The starting design is a small 70-residue protein whose two helices and connecting loops sit against L-threonylcarbamoyladenylate synthase from Phytoplasma, an enzyme that takes part in modifying tRNA. Everything below, structures and outcomes alike, is computed; nothing has been measured at the bench.

Target sequence: MILEIIIFPTDTVYGIGAKIEDTKSLDKIYQIKQRDKKKPISILFNNLSQMKDIVILNDRVQKLADFFWPGPLTLIVPTKIDFYNKTKERKIGIRIPNYPLTLEILKKKGPLRATSVNLSGQKPLNNYQEIVDRYKNLVDYIYPYDKNYKLSQKASTVLDTTMPIWKILRKGSISSEMIKKIIGDF

Starting design: QPYVELTPEHFARMRELAKKYSKEWMLALIEVNLEENREELAKPDPALPKERIEEIIKELLKIKEEVLNM

Structure prediction before any mutation:
């Protein structure tokens, strides 16, 4: 049996996700979260090579990726034309999570659309047993956390690089000062 | 994600970036911003007067043409 929708730990919060091409599972994730279909779901990757045909990177984005990934930084970047033609998404959030179990999942399954475990607009759930109690009948598998690797329970910093002057859309543990140290004023 | 007005400083920055970054990156960046402004223009209560949003779209299209001719 192929697992379609999974819940898994990350270095930030638990994620719920499916393969990029699995549009039925993605639709179900939107229903489970009561999420506006117009709000895109970010993509998690094991490595930069998995991004090659999905997104466009520039030198400043590459510097941030090299320094902060794996880690709690989400970058919103423009998409490749073939990805846009399939999905109608001109930009997307991307991240390489710093969690060994989840990196292995991403290596085996490829990149995953992933978002937090919660109803849209509510705080993410980060307690494994609570997630199991609420989601076991909605998803195909729920990975337990690895006790040796903690979730910070603080969502990633989101930096939008699709403006001429870049903008932090969400403050996580990576501050604007930390970003400026790598790429200068943005 | 709230709408952000593109200003003359933003357009000047785009033209500066076009000299540094790939045509692929710049065209994709411009298309993102065109889409966002077209979506804002279509709203019943946009964040800016509609004629200001139309001016922004016109300038983005002008920059797009400049990039295509580089």
């Amino acid at each position: 049996m192929i697992l379609e929708i999974i819940i898994f730990p990350t270095d930030t919060v638990y994620g719920i996700g499916a393969k990029i091409e699995d549009t039925k599972s993605l639709d179900k994730i939107y229903q489970i979260k009561q999420r506006d279909k117009k709000k895109p779901i970010s993509i998690l990757f094991n490595n930069l090579s998995q991004m090659k045909d999905i997104v466009i990177l520039n030198d400043r984005v590459q510097k941030l990726a090299d320094f902060f990934w794996p880690g709690p930084l989400t970058l919103i970047v423009p998409t490749k034309i073939d990805f846009y033609n399939k999905t109608k998404e001109r930009k997307i959030g991307i991240r390489i999570p710093n969690y060994p179990l989840t990196l292995e999942i991403l290596k085996k399954k490829g990149p995953l659309r992933a978002t937090s475990v919660n109803l849209s607009g509510q705080k993410p759930l980060n307690n494994y047993q609570e997630i199991v109690d609420r989601y076991k009948n909605l998803v195909d598998y729920i990975y337990p956390y690895d006790k040796n690797y903690k979730l910070s329970q603080k969502a990633s910093t989101v930096l939008d690089t699709t403006m001429p002057i870049w903008k932090i859309l969400r403050k996580g543990s990576i501050s604007s000062e930390m970003i400026k140290k790598i790429i200068g004023d943005f | 994600q709230p709408y952000v007005e593109l200003t003359p400083e933003h357009f000047a920055r785009m033209r500066e970036l076009a000299k540094k970054y790939s045509k692929e990156w710049m065209l994709a960046l411009i298309e993102v911003n065109l889409e966002e402004n077209r979506e804002e223009l279509a709203k019943p209560d946009p964040a800016l007067p509609k004629e200001r949003i139309e001016e922004i779209i016109k300038e983005l299209l002008k920059i797009k043409e400049e990039v295509l001719n580089m």

In the model, the binder's first helix and the loop before it lie over an oily ridge on the target, made of M163, P164 and I165. Binder residues V4, L6, H10, M14 and L17 all touch it. R13 rests on P164 too, although it sits close to the target's R60, which carries the same charge. The second helix crosses a more mixed surface. W25 covers the target's I56, N58 and P78, A28 also meets P78, and L29 lies on T162 and M163. Around them is a charged rim: E24 pairs with the target's K80, E31 and E35 with R90, and E36 with K91. N33 hydrogen-bonds to the backbone of T162, V32 nestles among R90, K91 and T162, and Y21, between the helices, leans on N58.

Each variant below changes the reference, meaning the best design so far. The starting design is the first reference.

## R13I with E24F

What happens when two charged residues become oily ones? R13 rests on the target's P164 near R60, and E24 touches I56 while pairing with K80.

The variant ranks far lower in the predictions, so the reference stays. I13 lies on P164 and now I165, while F24 keeps I56 but has no charge to offer K80. An oily ring probably suits the space beside a lysine less well than a polar chain does, though the two substitutions are not separated.

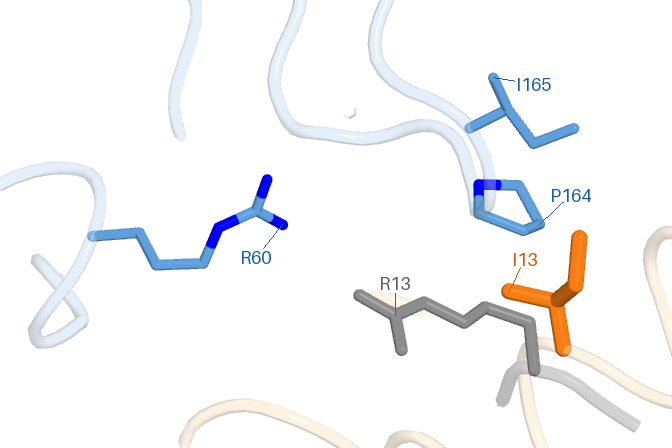
Close-up of R13I, with the old side chain gray, the new one orange and the target's R60, P164 and I165 blue. Throughout, dashed lines are the polar contacts of just the one model drawn; the text counts only contacts that most of the models share.

## L6E with E35Q

Can the binder take a charge at position 6 and give one up at position 35? L6 sits on the target's M163 and P164; E35 lies along R90 and forms a salt bridge with it.

Predicted affinity decreases, and neither substitution is kept. E6 loses its hold on the target, and Q35 still lies against R90 but without the salt bridge. Y21 gains a contact with R60. A likely reason is that a charged side chain is poorly matched to the oily M163 and P164.

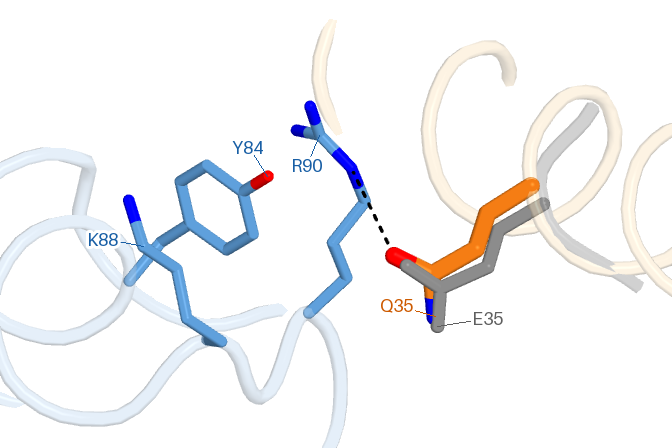
Close-up of E35Q beside the target's Y84, K88 and R90.

## W25T with A28W

Does it matter where on the second helix the tryptophan sits? W25 covers the target's I56, N58 and P78, while the small A28 touches only P78. This variant puts threonine at 25 and tryptophan at 28.

It is predicted to bind much more weakly, and the reference is unchanged. Neither new side chain settles into a position the model is sure of, so the contacts cannot say much. Threonine is far smaller than tryptophan, and the loss of that broad ring may be part of the cause.

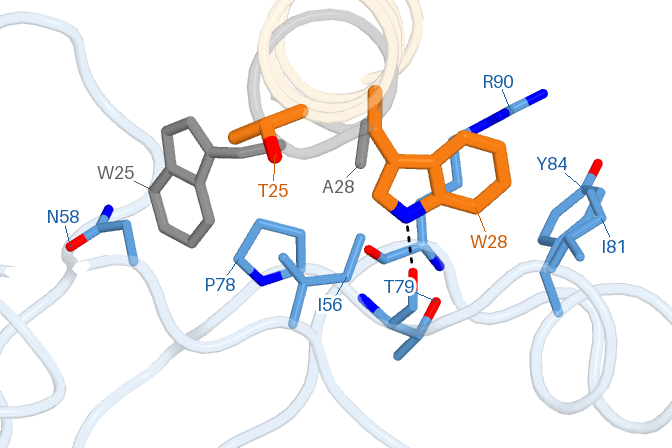
Close-up of W25T and A28W near the target's I56, N58, P78, T79, I81, Y84 and R90.

## L6Y with Y21H

Would a ring serve at position 6, and a different ring at 21? L6 touches the target's M163 and P164, and Y21 touches N58.

This variant ranks worse, and the reference holds. Y6 keeps P164 but loses M163, and V4 and L29 let go of M163 as well. H21 stays on N58. The larger, partly polar tyrosine perhaps fits this oily ridge less neatly than leucine.

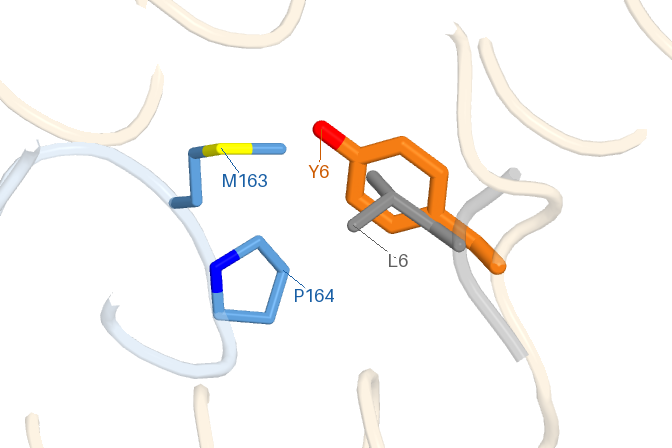
Close-up of L6Y against the target's M163 and P164.

## R13I with V32L

How does the binder respond to isoleucine at 13 when the partner change is a milder one? R13 again starts on the target's P164, near R60. V32 lies among R90, K91 and T162, and leucine there adds only a little bulk.

Predicted affinity is lower, and both substitutions are dropped. I13 reaches P164 and I165, and L32 keeps all three of its neighbors. The losses are elsewhere: L29 leaves M163, and E31 loses its contact and salt bridge with R90. The extra bulk at 32 may disturb the residues around it, but R13I could equally be responsible.

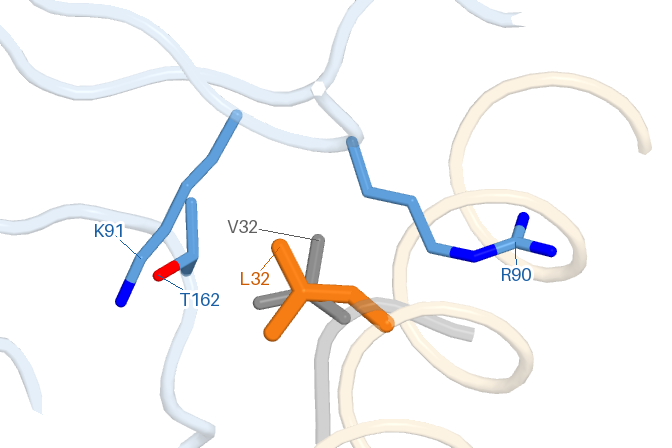
Close-up of V32L among the target's R90, K91 and T162.

## L17W with Y21D

What if position 17 gains a large ring while position 21 loses one? L17 lies on the target's P164, and Y21 on N58.

The variant is predicted to bind more tightly and becomes the new reference, carrying W17 and D21. W17 turns from P164 to R60. D21 still touches N58 and now hydrogen-bonds with it. R13 reaches I165 and is no longer close to R60, W25 adds V61, and L29 loses M163. A small, polar aspartate plausibly suits the polar N58, but the gain belongs to the pair.

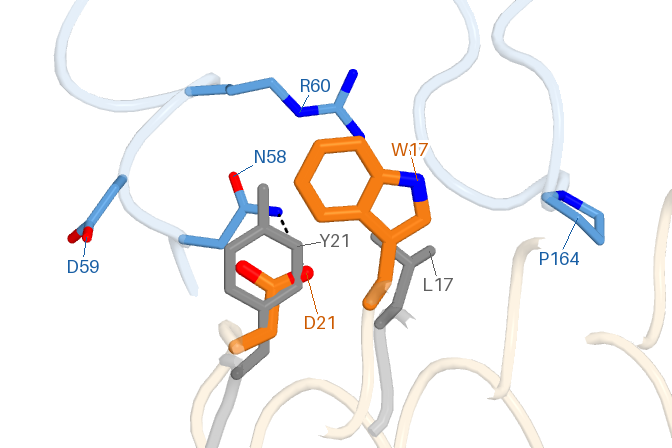
Close-up of L17W and Y21D near the target's N58, D59, R60 and P164.

## W17L with L29M

Is the new tryptophan needed? This variant returns position 17 to leucine and puts methionine at 29. In the reference, W17 lies on the target's R60 and L29 on T162.

Predicted affinity increases again, and the variant takes over as the reference. It now differs from the starting design only by D21 and M29. L17 is back on P164 and M29 stays on T162. L6 touches M163, E9 touches I165, and R13 is near R60 once more. A compact oily leucine suits P164, which may help, though L29M is not tested apart from it.

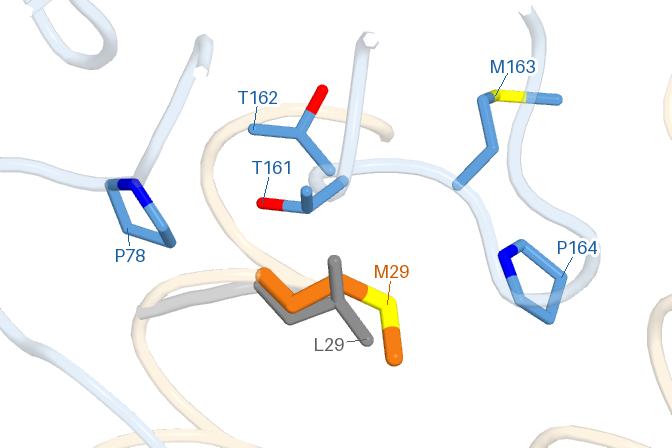
Close-up of L29M near the target's P78, T161, T162, M163 and P164.

## R13P with M29W

Can position 29 hold something much larger? M29 touches the target's T162. R13, which rests on P164 near R60, becomes proline.

The variant ranks far worse, and the reference stays. W29 gains plenty, touching T162, M163 and P164 and hydrogen-bonding to the backbone of T162, and V4 picks up P164. But P13 touches nothing lasting, L6 loses M163, E9 loses I165 and M14 loses P164. The bulky tryptophan may crowd its neighbors, and R13P may do harm of its own.

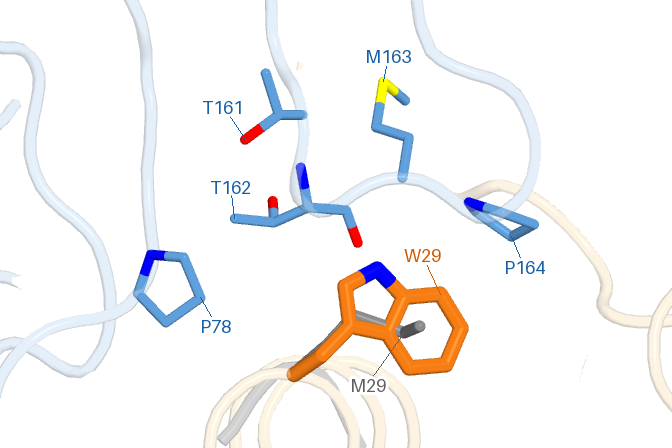
Close-up of M29W near the target's P78, T161, T162, M163 and P164.

## Q1N with D21Q

Do small changes of length matter among polar residues? In the reference, Q1 hydrogen-bonds with the target's D160 and rests on L169, while D21 hydrogen-bonds with N58 and touches it. Here Q1 becomes shorter and D21 becomes longer and neutral.

Predicted affinity is lower, and the reference keeps both original residues. N1 only grazes I76, K91, D160 and L169; Q21 does little more at N58 and D59. W25 also loses L57 and T161. Asparagine is probably too short to keep the hold that Q1 has.

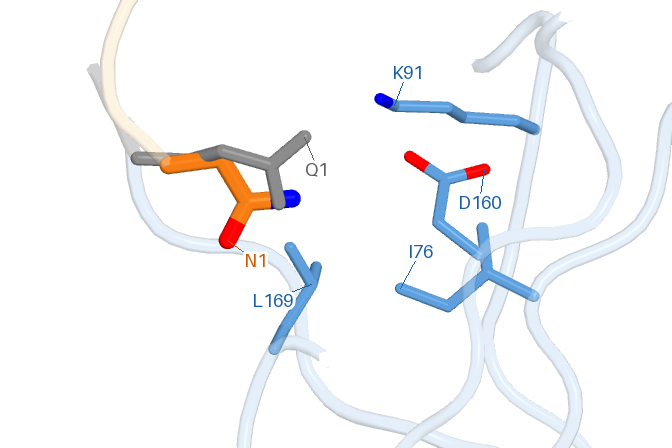
Close-up of Q1N near the target's I76, K91, D160 and L169.

## Q1Y with R13W

Do two large rings find more to hold? Q1 begins with the target's D160 and L169, and R13 with P164, near R60.

They do find more, yet the variant ranks lower and is set aside. Y1 lies against P40, I76 and K91, P2 moves onto L169, and W13 rests on P164 and hydrogen-bonds to its backbone. The contacts do not explain the drop.

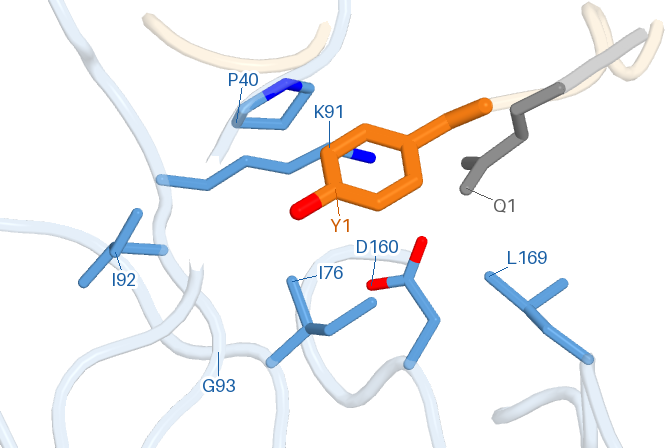
Close-up of Q1Y near the target's P40, I76, K91, I92, G93, D160 and L169.

## E24F with E36Y

Can two of the rim's acids be swapped for rings? E24 touches the target's I56 and pairs with K80; E36 pairs with K91.

The variant is predicted to bind more weakly, and the reference is retained. F24 has only a faint contact with I56, and Y36 has no lasting one at all. V32 gains P78, while E9 loses I165. Neither ring carries the negative charge that draws a lysine, which may account for some of the loss.

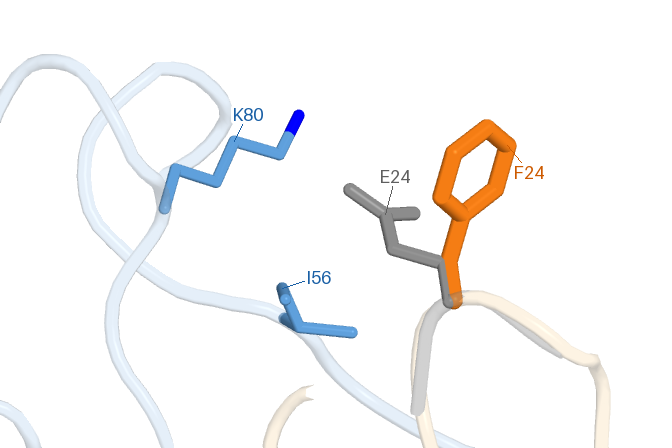
Close-up of E24F near the target's I56 and K80.

## D21S with N33S

Is any small polar residue enough at these two places? D21 hydrogen-bonds with the target's N58, and N33 hydrogen-bonds to the backbone of T162. Both become serine.

Predicted affinity decreases sharply, and the reference is unchanged. Neither serine keeps a lasting contact with the target, so both hydrogen bonds disappear. Serine is polar but shorter than either residue it replaces, and probably falls short.

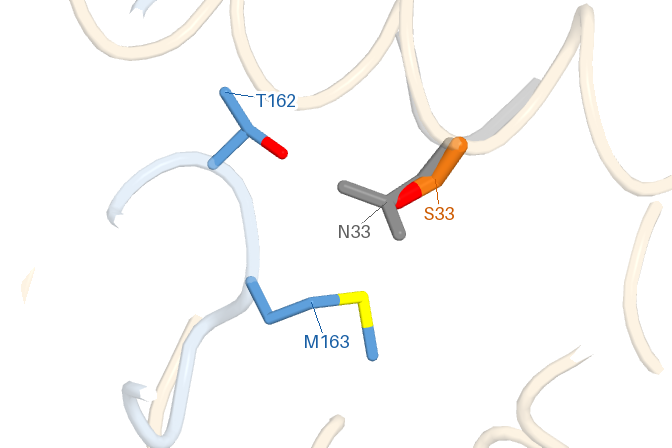
Close-up of N33S near the target's T162 and M163.

## D21E with N33H

What if the same two positions receive longer polar residues? D21 and N33 again start from their hydrogen bonds to the target's N58 and to the backbone of T162.

The variant ranks about level with the reference, which therefore stays. E21 keeps both the contact and the hydrogen bond with N58. H33 keeps its bond to the backbone of T162 and also touches M163. H10 gains M163 as L6 loses it. Holding on to both hydrogen bonds may be why so little changes.

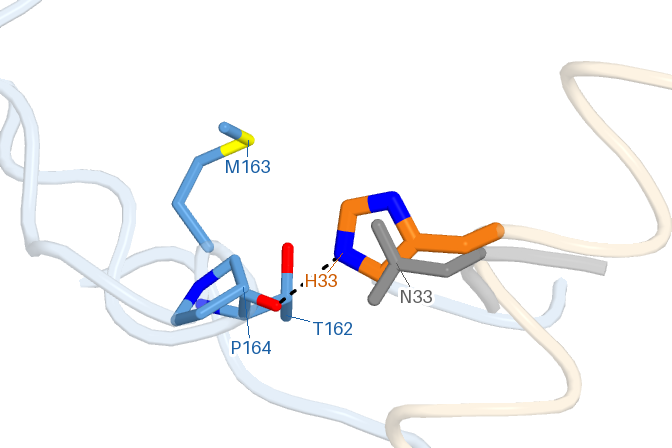
Close-up of N33H near the target's T162, M163 and P164.

## V4F with E36W

Does more ring surface help at the two ends of the interface? V4 rests on the target's M163, and E36 forms a salt bridge with K91.

This variant ranks worse, and neither substitution is adopted. F4 has only a slight contact with M163, W36 is just as loosely placed by K91 and D160, and Q1 loses L169. Tryptophan cannot replace the charge that E36 offers K91, a probable part of the cost.

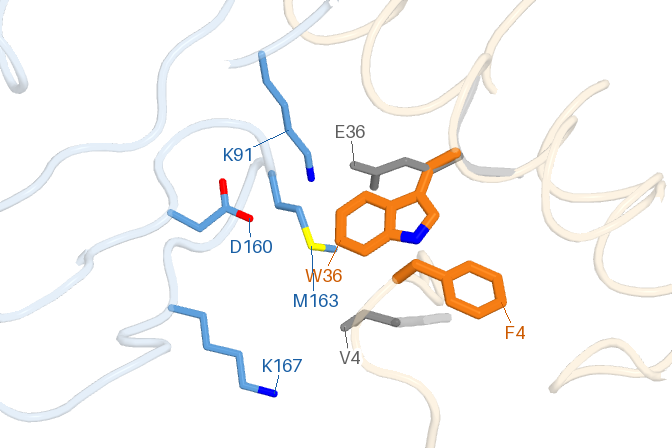
Close-up of V4F and E36W near the target's K91, D160, M163 and K167.

## W25S with V32D

Can a new salt bridge make up for a missing ring? In the reference, W25 spans the target's I56, L57, N58, V61, P78 and T161. V32 lies among R90, K91 and T162.

Predicted affinity is far lower, and the reference remains. D32 does form a salt bridge with K91, but it loses T162. S25 hardly reaches I56 and N58, D21 loses N58 altogether, and L6 loses P164, though M29 gains M163 and P164. Serine is much too small to cover what tryptophan covers, the likeliest reason, although V32D may add to the loss.

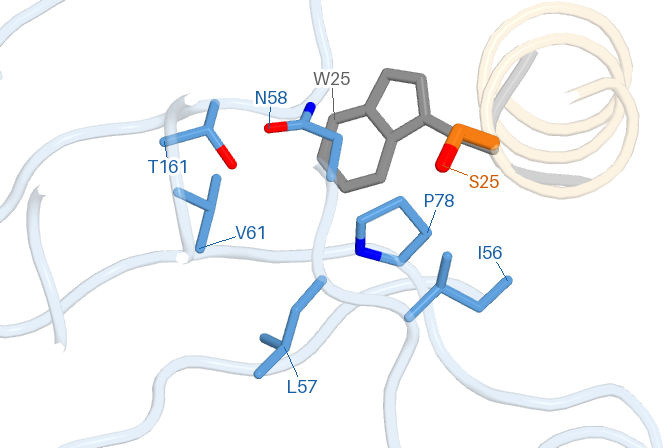
Close-up of W25S near the target's I56, L57, N58, V61, P78 and T161.

## Q1V with E24Q

How much do a hydrogen bond and a salt bridge at the edge contribute? Q1 bonds with the target's D160 and rests on L169; E24 touches I56 and pairs with K80. Valine and glutamine give up both polar links.

The variant ranks about the same as the reference, which is kept. V1 stays on L169 and Q24 stays on I56. Perhaps these retained contacts matter more than the lost links, though one substitution could be offsetting the other.

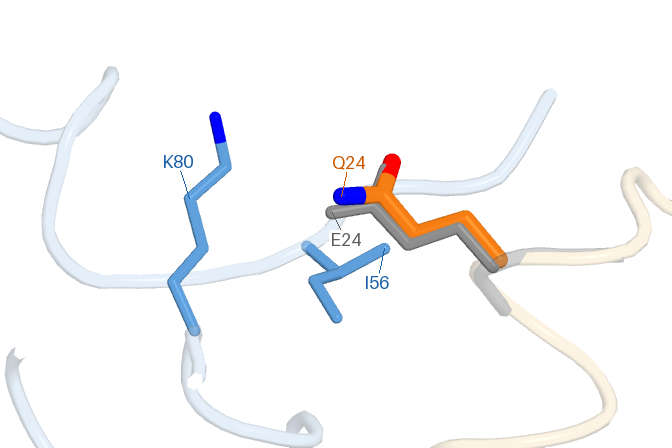
Close-up of E24Q near the target's I56 and K80.

## L6E with L17Y

What if the oily ridge is met by an acid at 6 and a tyrosine at 17? L6 sits on the target's M163 and P164, and L17 on P164.

The variant is predicted to bind more weakly, and the reference stands. E6 keeps M163 but not P164. Y17 leaves P164 to touch and hydrogen-bond with R60, and R13 is no longer close to R60. Putting a charge against an oily surface is again a plausible cost.

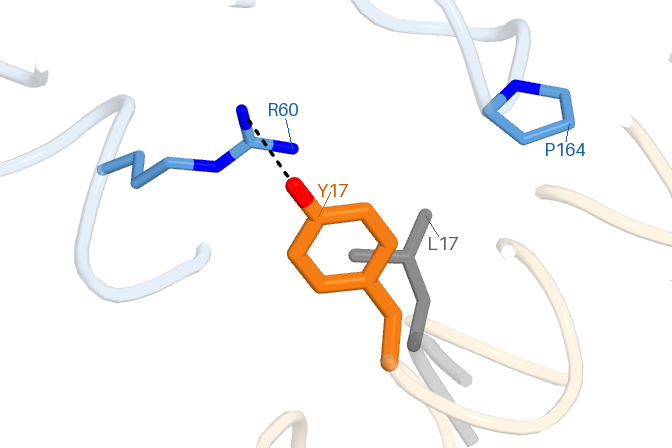
Close-up of L17Y near the target's R60 and P164.

## The final design

The best design is the starting one with Y21D and L29M, and it ranks far better than the start in the predictions.

Final design: QPYVELTPEHFARMRELAKKDSKEWMLAMIEVNLEENREELAKPDPALPKERIEEIIKELLKIKEEVLNM

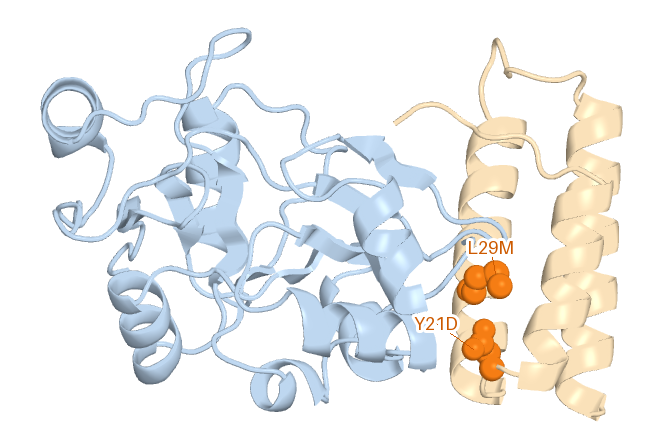
The whole final complex, with the target pale blue, the binder pale orange and the side chains that differ from the start as orange spheres.

## What this target favors in a binder

The predictions favor an oily first helix and leading loop over the target's M163, P164 and I165. Leucine fits at 6, where glutamate and tyrosine both come with losses, and at 17, where tryptophan appears in one improved variant but leucine in the next. Valine at 4 looks preferable to phenylalanine. R13 is best left alone: isoleucine, proline and tryptophan all accompany a drop, for reasons the contacts leave unclear.

On the second helix, W25 looks central. Both smaller replacements come with large losses, though never alone. Methionine at 29 belongs to the best design, while tryptophan there accompanies a steep fall. Valine at 32 is safer than leucine or aspartate.

Polar positions seem to need reach as well as polarity. An acid at 21 suits the target's N58, and asparagine or histidine at 33 can bond to the backbone of T162; serine at both is costly. Acids at 35 and 36 face R90 and K91, and every replacement tried there comes with a loss. Position 24 tolerates glutamine better than phenylalanine, and position 1 accepts valine, so not every polar link at the edge appears essential.

What to avoid, then, is charge on the oily ridge, small residues at 25, and rings in place of the rim's acids. Most substitutions came in pairs, so these lessons are leanings rather than rules.